Substitutions in a nanobody designed against a YcgL domain protein

The target is the YcgL domain-containing protein EDC23_2505 from Thiohalophilus.

Target sequence: MNAVSCYVYRSRRKPGTYVYLPVENDWSDVPEHIQQILGETEQFLELALTPERQLALCTGADVIAAIQEQGFYLQMPPGDKSVTSL

Starting nanobody, numbered sequentially along the chain: EVQLVESGGGLVQPGGSLTLSCAASGFAVSNAILAWYRQAPGKKRELVAGIDLDGDTNYADSVKGRFTISRDNAKNSVYLQMNSLRAEDTAVYYCAALYKSPSPSGSQALYWGQGTLVTVSS

Predicted complex (target, then binder):
Amino acid sequence: MNAVSCYVYRSRRKPGTYVYLPVENDWSDVPEHIQQILGETEQFLELALTPERQLALCTGADVIAAIQEQGFYLQMPPGDKSVTSL
Amino acid sequence: EVQLVESGGGLVQPGGSLTLSCAASGFAVSNAILAWYRQAPGKKRELVAGIDLDGDTNYADSVKGRFTISRDNAKNSVYLQMNSLRAEDTAVYYCAALYKSPSPSGSQALYWGQGTLVTVSS
Repeated sequence: MNAVSCYVYRSRRKPGTYVYLPVENDWSDVPEHIQQILGETEQFLELALTPERQLALCTGADVIAAIQEQGFYLQMPPGDKSVTSL
Repeated sequence: EVQLVESGGGLVQPGGSLTLSCAASGFAVSNAILAWYRQAPGKKRELVAGIDLDGDTNYADSVKGRFTISRDNAKNSVYLQMNSLRAEDTAVYYCAALYKSPSPSGSQALYWGQGTLVTVSS
């Protein structure tokens, strides 16, 4: 299975919130309300993902599917302020 | 299946008020990031208001103080209360949800309703 490159940005405003992009610093597919939730972001890391890759709250397959469907993947933390543990 | 159905649009005079509703099915609105967008003739679709999983809201500068987004988990709906309407608020308003189905084949996706027309005219 071929790996898919992605670039991970983290939100300063909402700790534990990340977005995965297929193209470095290309926010064109990210809806404005998602960008507003993230606020100021910084590149956290760059990955080569396979569908089998286990991430903290999802799998590589989840991220790859979302990138194919909508051009990004949003990861929000679980807990009392969020129910997005997926 | 995920569906969003907007309602409540219509003709209203400047200075008037209108409440838009977006009924969701196939997911709980408490598990989605929700927003209202609008598109006026000849313009690109623009954000009006959003509400995230924490309940934090955000608004376009042009509607701050006049519009309020809210959600009702019991009715599985999201609302946009629009007050002090102006001619420039005339647009088709769309409800949007970012949601990931829990099924193994589900993916995170952005879902859109079909829109409801608001016309502000004297």

All structures and binding outcomes described here are computed predictions, not measurements.

Problem: Binder Q108, in the CDR3 loop, hydrogen bonds to target Q70 and the backbone of L74, and lies against Y73 and L74. What happens with Q to N at position 108?

Solution: The substitution is predicted to be damaging, so the starting design remains the reference, the design to beat. The mutant has no reliable bound structure. Asparagine keeps the amide but is a carbon shorter, so it may struggle to reach the same partners.

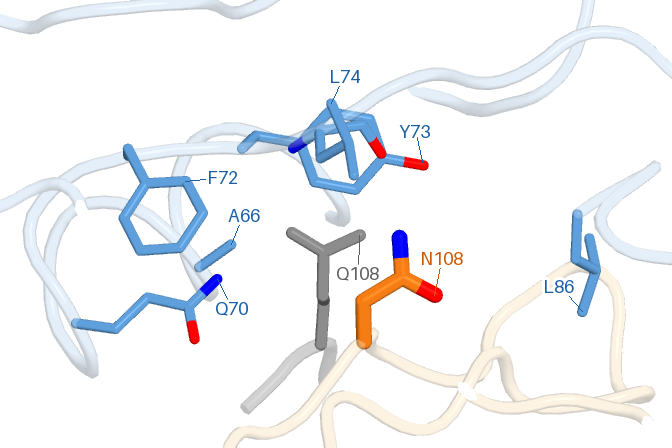
Q to N at position 108, overlaid on the reference pose near target Q70, Y73 and L74, with the old side chain gray, the new one orange and target residues blue. Only one of the repeated predictions is pictured each time, with dashes for its possible hydrogen bonds; the text goes by what most predictions agree on, which may be fewer bonds.

Problem: Histidine can also form hydrogen bonds. How does Q to H at position 108 fare in the glutamine's place beside target Q70, Y73 and L74?

Solution: It is predicted to be severely damaging, and the binder cannot be placed with confidence. A rigid ring probably cannot present its polar atoms where the flexible glutamine does.

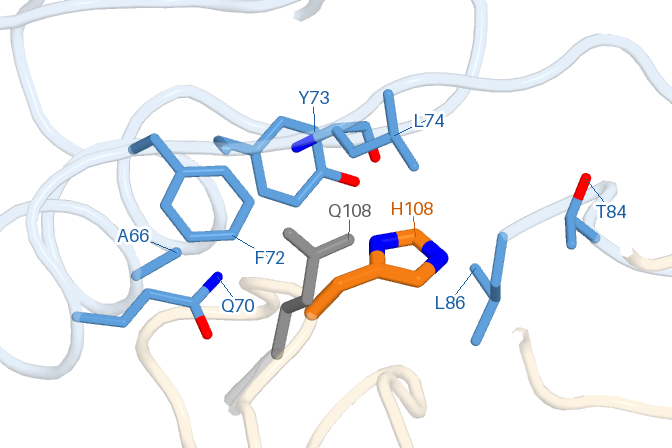
Q to H at position 108, overlaid on the reference pose near target Q70, Y73 and L74.

Problem: Next along the binder, A109 only grazes target E69 and Q70. What does A to Q at position 109 do?

Solution: This mutant is predicted to be advantageous and becomes the reference. Q109 rests against target E69, suggesting that a longer polar side chain can use a helix surface that alanine hardly reaches.

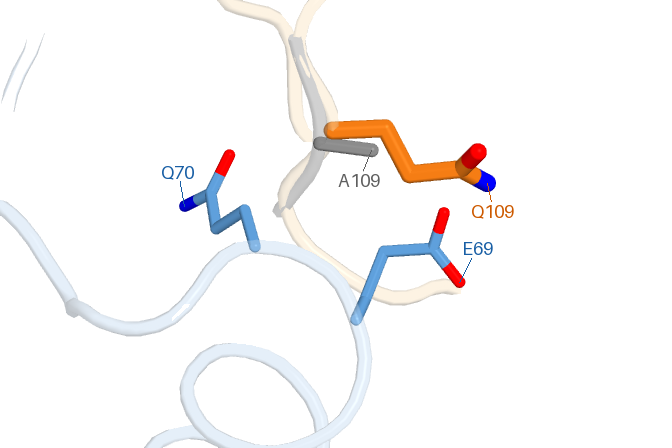
A to Q at position 109, beside target E69 and Q70.

Problem: Binder L98, also in CDR3, sits against the hydrophobic target residues I34, F72 and L74. What follows from L to S at position 98?

Solution: The change is predicted to be highly damaging, with no dependable pose. Small, polar serine would probably leave this greasy patch poorly covered.

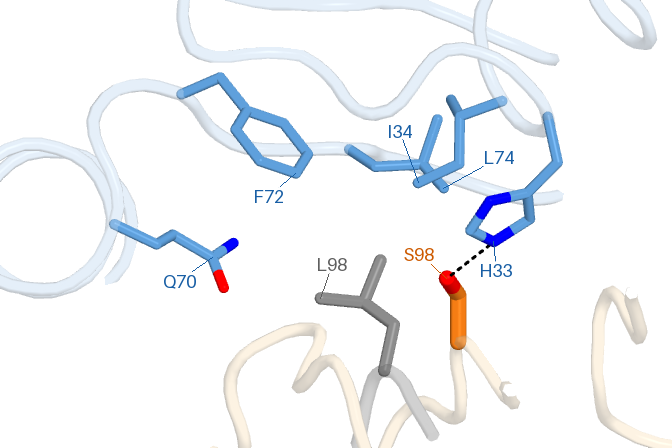
L to S at position 98, with target I34, F72 and L74.

Problem: In the binder's CDR2, D52 forms a salt bridge with target K14 and touches I37, while L53 leans on target M76. What about D to G at position 52 together with L to Y at position 53?

Solution: The pair is predicted to be severely damaging, and no trustworthy complex emerges. Glycine removes a charge and loosens the backbone, while tyrosine may crowd target M76. Either or both could be responsible.

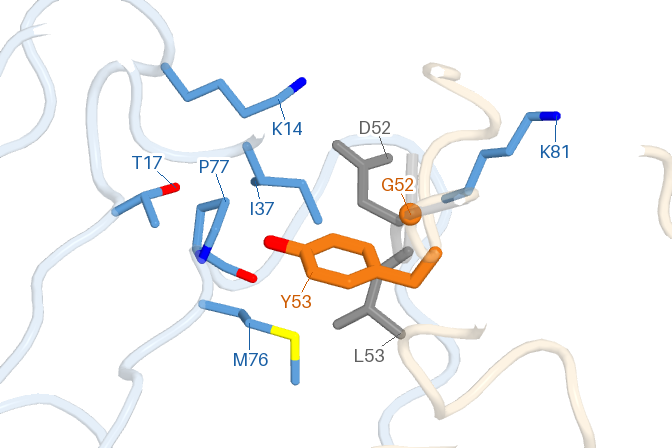
D to G at position 52 and L to Y at position 53, near target K14, I37 and M76.

Problem: Binder I33, in CDR1, contacts target I34, I37 and M76, and binder K100, in CDR3, makes a salt bridge with target D62. How does a mutant with I to Y at position 33 and K to L at position 100 compare?

Solution: These substitutions are predicted to be very damaging, leaving the binding mode uncertain. Tyrosine may be too large for the isoleucine's space, and leucine cannot pair with an acid, but their effects cannot be separated here.

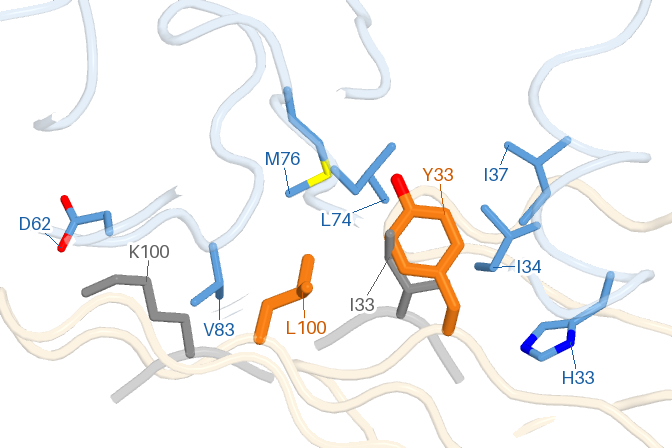
I to Y at position 33 and K to L at position 100, with target I34, I37, D62 and M76.

Problem: Binder S30, in CDR1, has no consistent target contact, and Q109 lies against target E69. What comes of S to R at position 30 with Q to R at position 109?

Solution: The combination is predicted to be advantageous, and both arginines enter the reference. R109 keeps the packing on target E69 and adds a salt bridge to it, while R30 brushes target D80 and V83. Binder I33 and L53 pick up target L86, and I33 loses M76. Positive charge near the target's acids may help, though neither arginine can be credited alone.

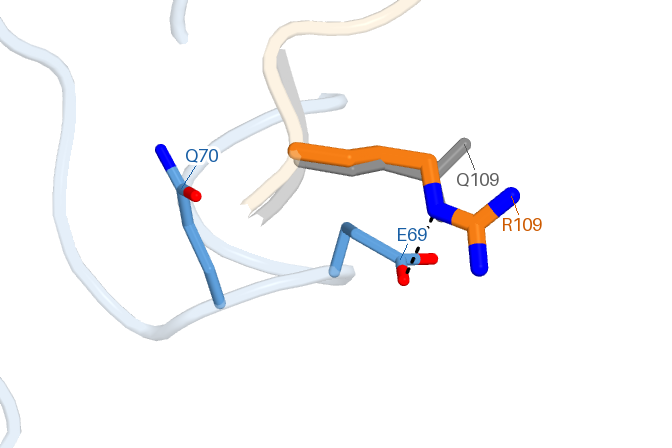
Q to R at position 109, beside target E69 and Q70.

Problem: Binder L53 now touches target M76 and L86. What is the effect of L to V at position 53?

Solution: It is predicted to be damaging. Valine still meets target M76 but loses L86. Binder I33 also trades target L86 for M76, and binder D52 loses a contact with M76. The extra reach of leucine seems useful on this nonpolar surface.

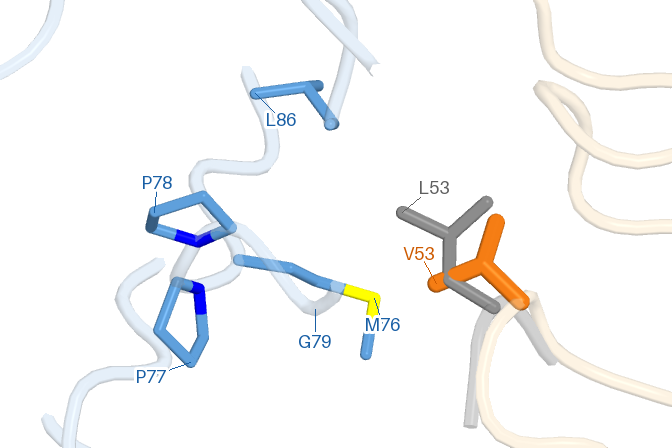
L to V at position 53, with target M76 and L86.

Problem: Binder R30 lightly touches target D80 and V83, and R109 pairs with target E69. What happens with R to S at position 30 and R to G at position 109?

Solution: This mutant is predicted to be severely damaging and has no convincing bound arrangement. Earlier references had a defined interface with S30, so one suspicion is that glycine makes CDR3 too flexible next to Q108. Losing both positive charges could also matter.

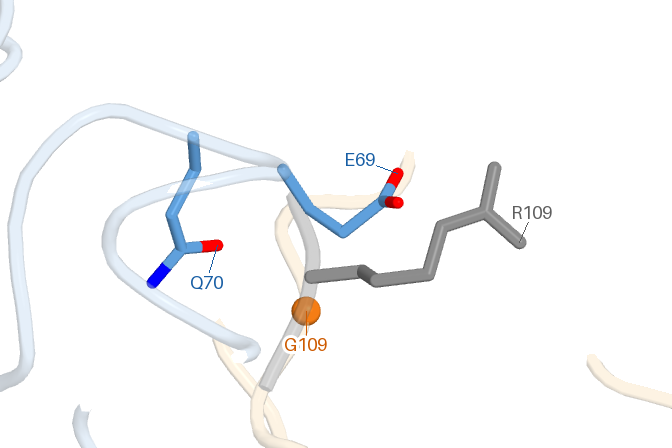
R to G at position 109, near target E69 and Q70.

Problem: Binder L98 covers target I34, F72 and L74, and its neighbor Y99 just reaches target L86. How do L to F at position 98 and Y to H at position 99 fare together?

Solution: They are predicted to be damaging. F98 keeps the leucine's partners, but H99 makes no lasting target contact. Binder I33 and L53 lose target L86, and D52 loses target M76. The larger ring at 98 or the smaller one at 99 may disturb the surrounding fit.

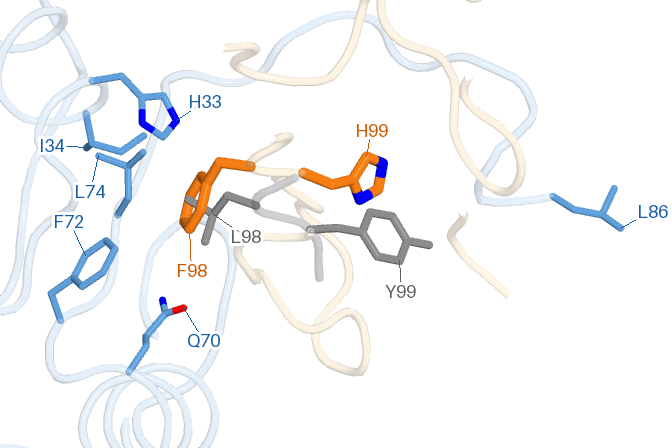
L to F at position 98 and Y to H at position 99, with target I34, F72, L74 and L86.

Problem: With both arginines in the reference, binder Q108 still hydrogen bonds to target Q70 and L74 and packs against Y73 and L74. What does Q to N at position 108 do in this setting?

Solution: Here it is predicted to be severely damaging. N108 makes a backbone hydrogen bond to target Q70 and still bonds to the L74 backbone, but the packing on Y73 and L74 disappears. The binder shifts, with I33 and L53 losing target L86 and the contacts around M76 rearranging. The shorter amide apparently cannot provide both the bonding and the packing.

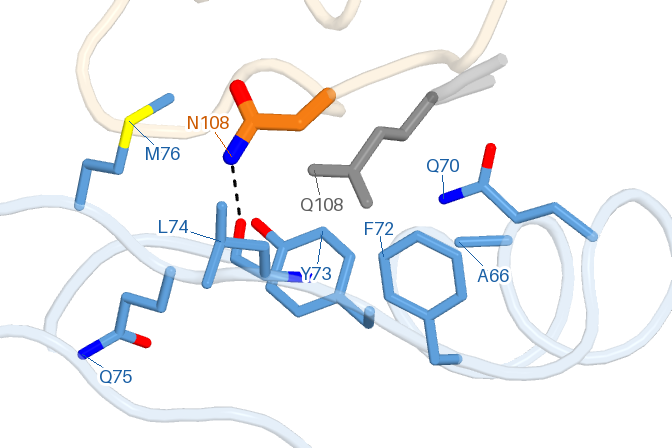
Q to N at position 108, among target Q70, F72, Y73 and L74.

Problem: Binder R109 lies along target E69 and forms a salt bridge with it. What results from R to S at position 109, with R30 left in place?

Solution: The substitution is predicted to be tolerated, performing about as well as the reference, which keeps R109. Serine only skims target E69 and Q70. The salt bridge therefore looks dispensable in this background, perhaps because water competes well for charges at a protein surface.

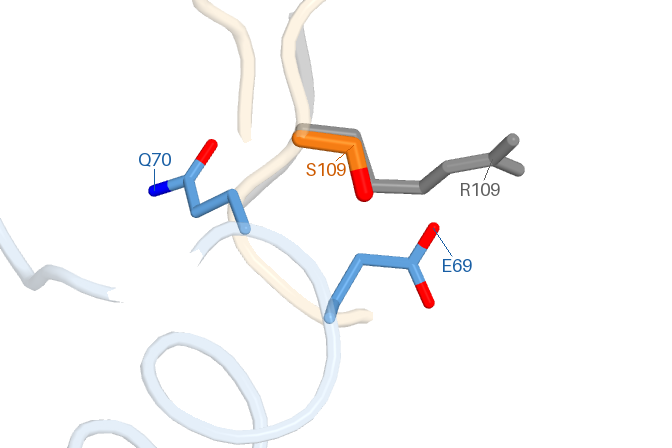
R to S at position 109, beside target E69 and Q70.

Problem: Binder Y99 makes only a glancing contact with target L86. How does Y to E at position 99 turn out?

Solution: It is predicted to be damaging. E99 has no stable target partner, and binder I33 and L53 lose target L86. Target M76 gains binder I33 and K100 as neighbors while losing D52. The tyrosine's own contact hardly explains the result, so its ring may support the packing around it.

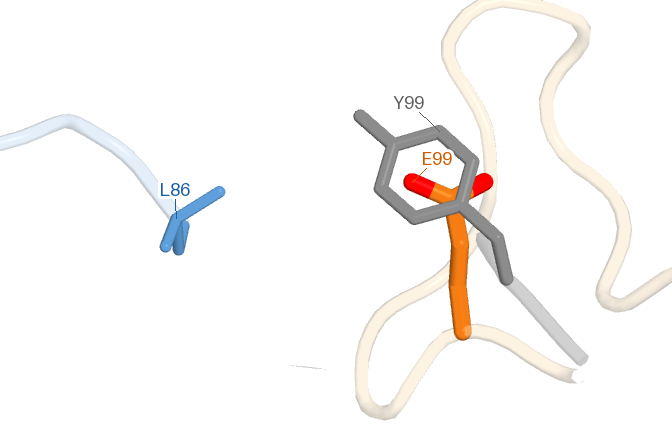
Y to E at position 99, with target L86.

Problem: Binder N31, in CDR1, touches target V83, and binder N58, in CDR2, touches target Q36. What do N to F at position 31 and N to V at position 58 bring?

Solution: Together they are predicted to be advantageous, and this mutant becomes the reference. F31 stays on target V83, while V58 meets I37 as well as Q36. Binder I33 regains target M76 and gives up I37 and L86, and L53 also loses L86, so those L86 contacts appear optional. Better hydrophobic coverage is a plausible reason for the gain, though this mutant does not show each substitution's share.

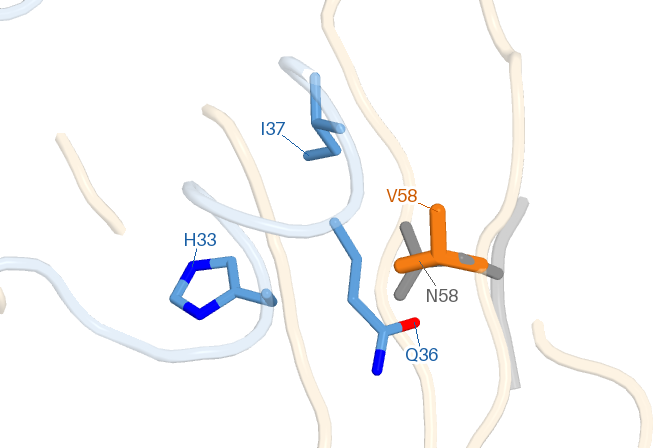
N to V at position 58, near target H33, Q36 and I37.

Problem: Binder V58 rests on target Q36 and I37, and Q108 engages target Q70, Y73 and L74. What happens with V to T at position 58 and Q to T at position 108?

Solution: The pair is predicted to be highly damaging, with no reliable pose to inspect. Threonine puts a hydroxyl in place of a methyl at 58 and shortens the side chain at 108. Lost reach would fit the other results at 108, but position 58 may contribute too.

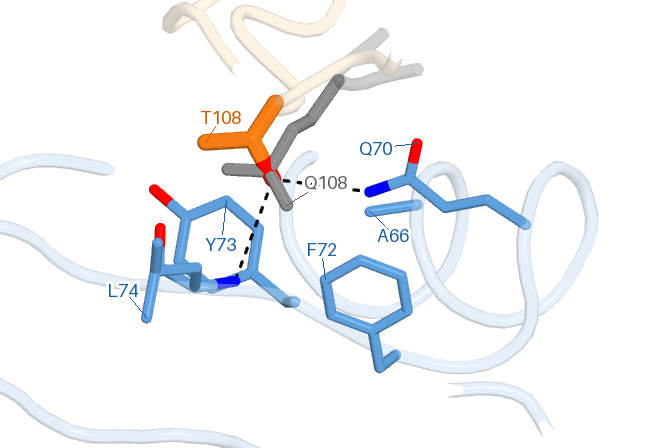
Q to T at position 108, with target Q70, Y73 and L74.

Problem: Binder F31 lies against target V83. What is the effect of F to H at position 31?

Solution: It is predicted to be tolerated, with essentially no change, and the reference keeps F31. Histidine also contacts target V83, suggesting that a more polar ring serves about equally well here.

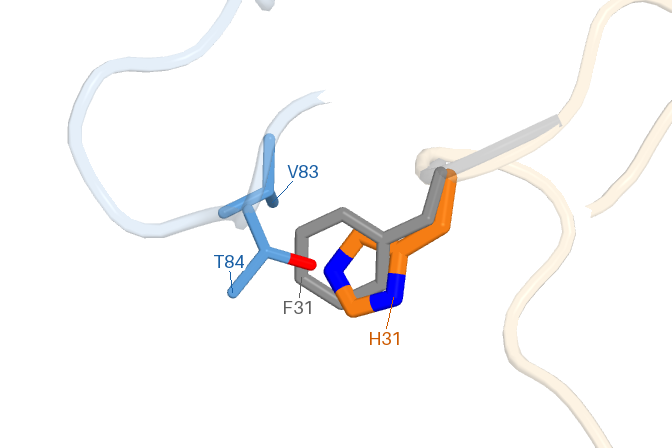
F to H at position 31, beside target V83 and T84.

Problem: Binder V58 spans target Q36 and I37. How does V to A at position 58 compare?

Solution: This substitution is predicted to be damaging. Alanine keeps target Q36 but no longer reaches I37. Because it is the only change, it supports the idea that valine's methyl groups make a useful hydrophobic contact on this helix.

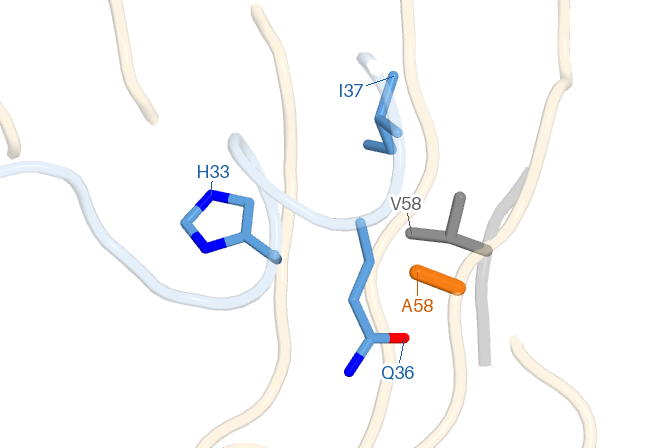
V to A at position 58, near target H33, Q36 and I37.

The best design of the series carries S to R at position 30, N to F at position 31, N to V at position 58 and A to R at position 109. Together these are predicted to be strongly advantageous over the start, and the interface is modelled with confidence.

Final sequence: EVQLVESGGGLVQPGGSLTLSCAASGFAVRFAILAWYRQAPGKKRELVAGIDLDGDTVYADSVKGRFTISRDNAKNSVYLQMNSLRAEDTAVYYCAALYKSPSPSGSQRLYWGQGTLVTVSS

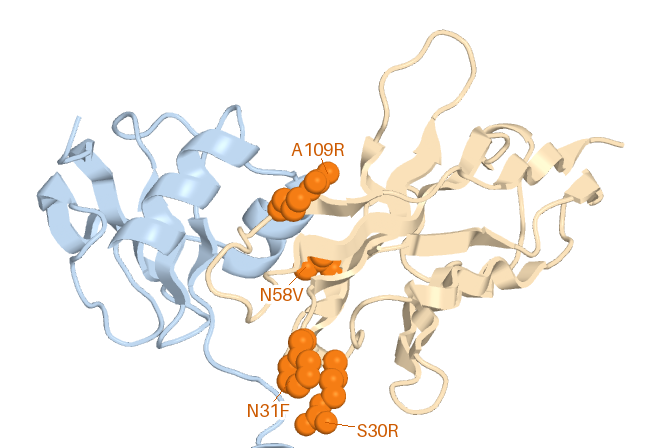
The whole final complex, with the target pale blue, the binder pale orange and the side chains that differ from the start as orange spheres.

Against this target, the predictions most clearly favor glutamine at binder position 108, where it combines hydrogen bonds to target Q70 and L74 with packing along the strand at Y73 and L74. They also favor aliphatic side chains of the appropriate size: L98 on target I34, F72 and L74, I33 on target I34 and M76, L53 on target M76, and V58 on target Q36 and I37.

Charge pairing accompanies this packing, with binder D52, D54 and D56 around target K14 and binder K100 on target D62, although none of these is varied alone. Binder A35, Y37 and L47 surround target H33, while S107 and L110 meet target A65 and P31, and all are untested. There is more freedom at position 31, where phenylalanine or histidine serves, and at 109, where serine matches arginine when R30 is present.

The predictions argue against shortening Q108 or giving it a ring, trimming L53 or V58, making position 98 small and polar, and putting an acid at 99. Glycine at 52 or 109, aromatic rings at 33, 53 or 98, histidine at 99, leucine at 100 and threonine at 58 also call for caution, though that evidence comes only from paired substitutions.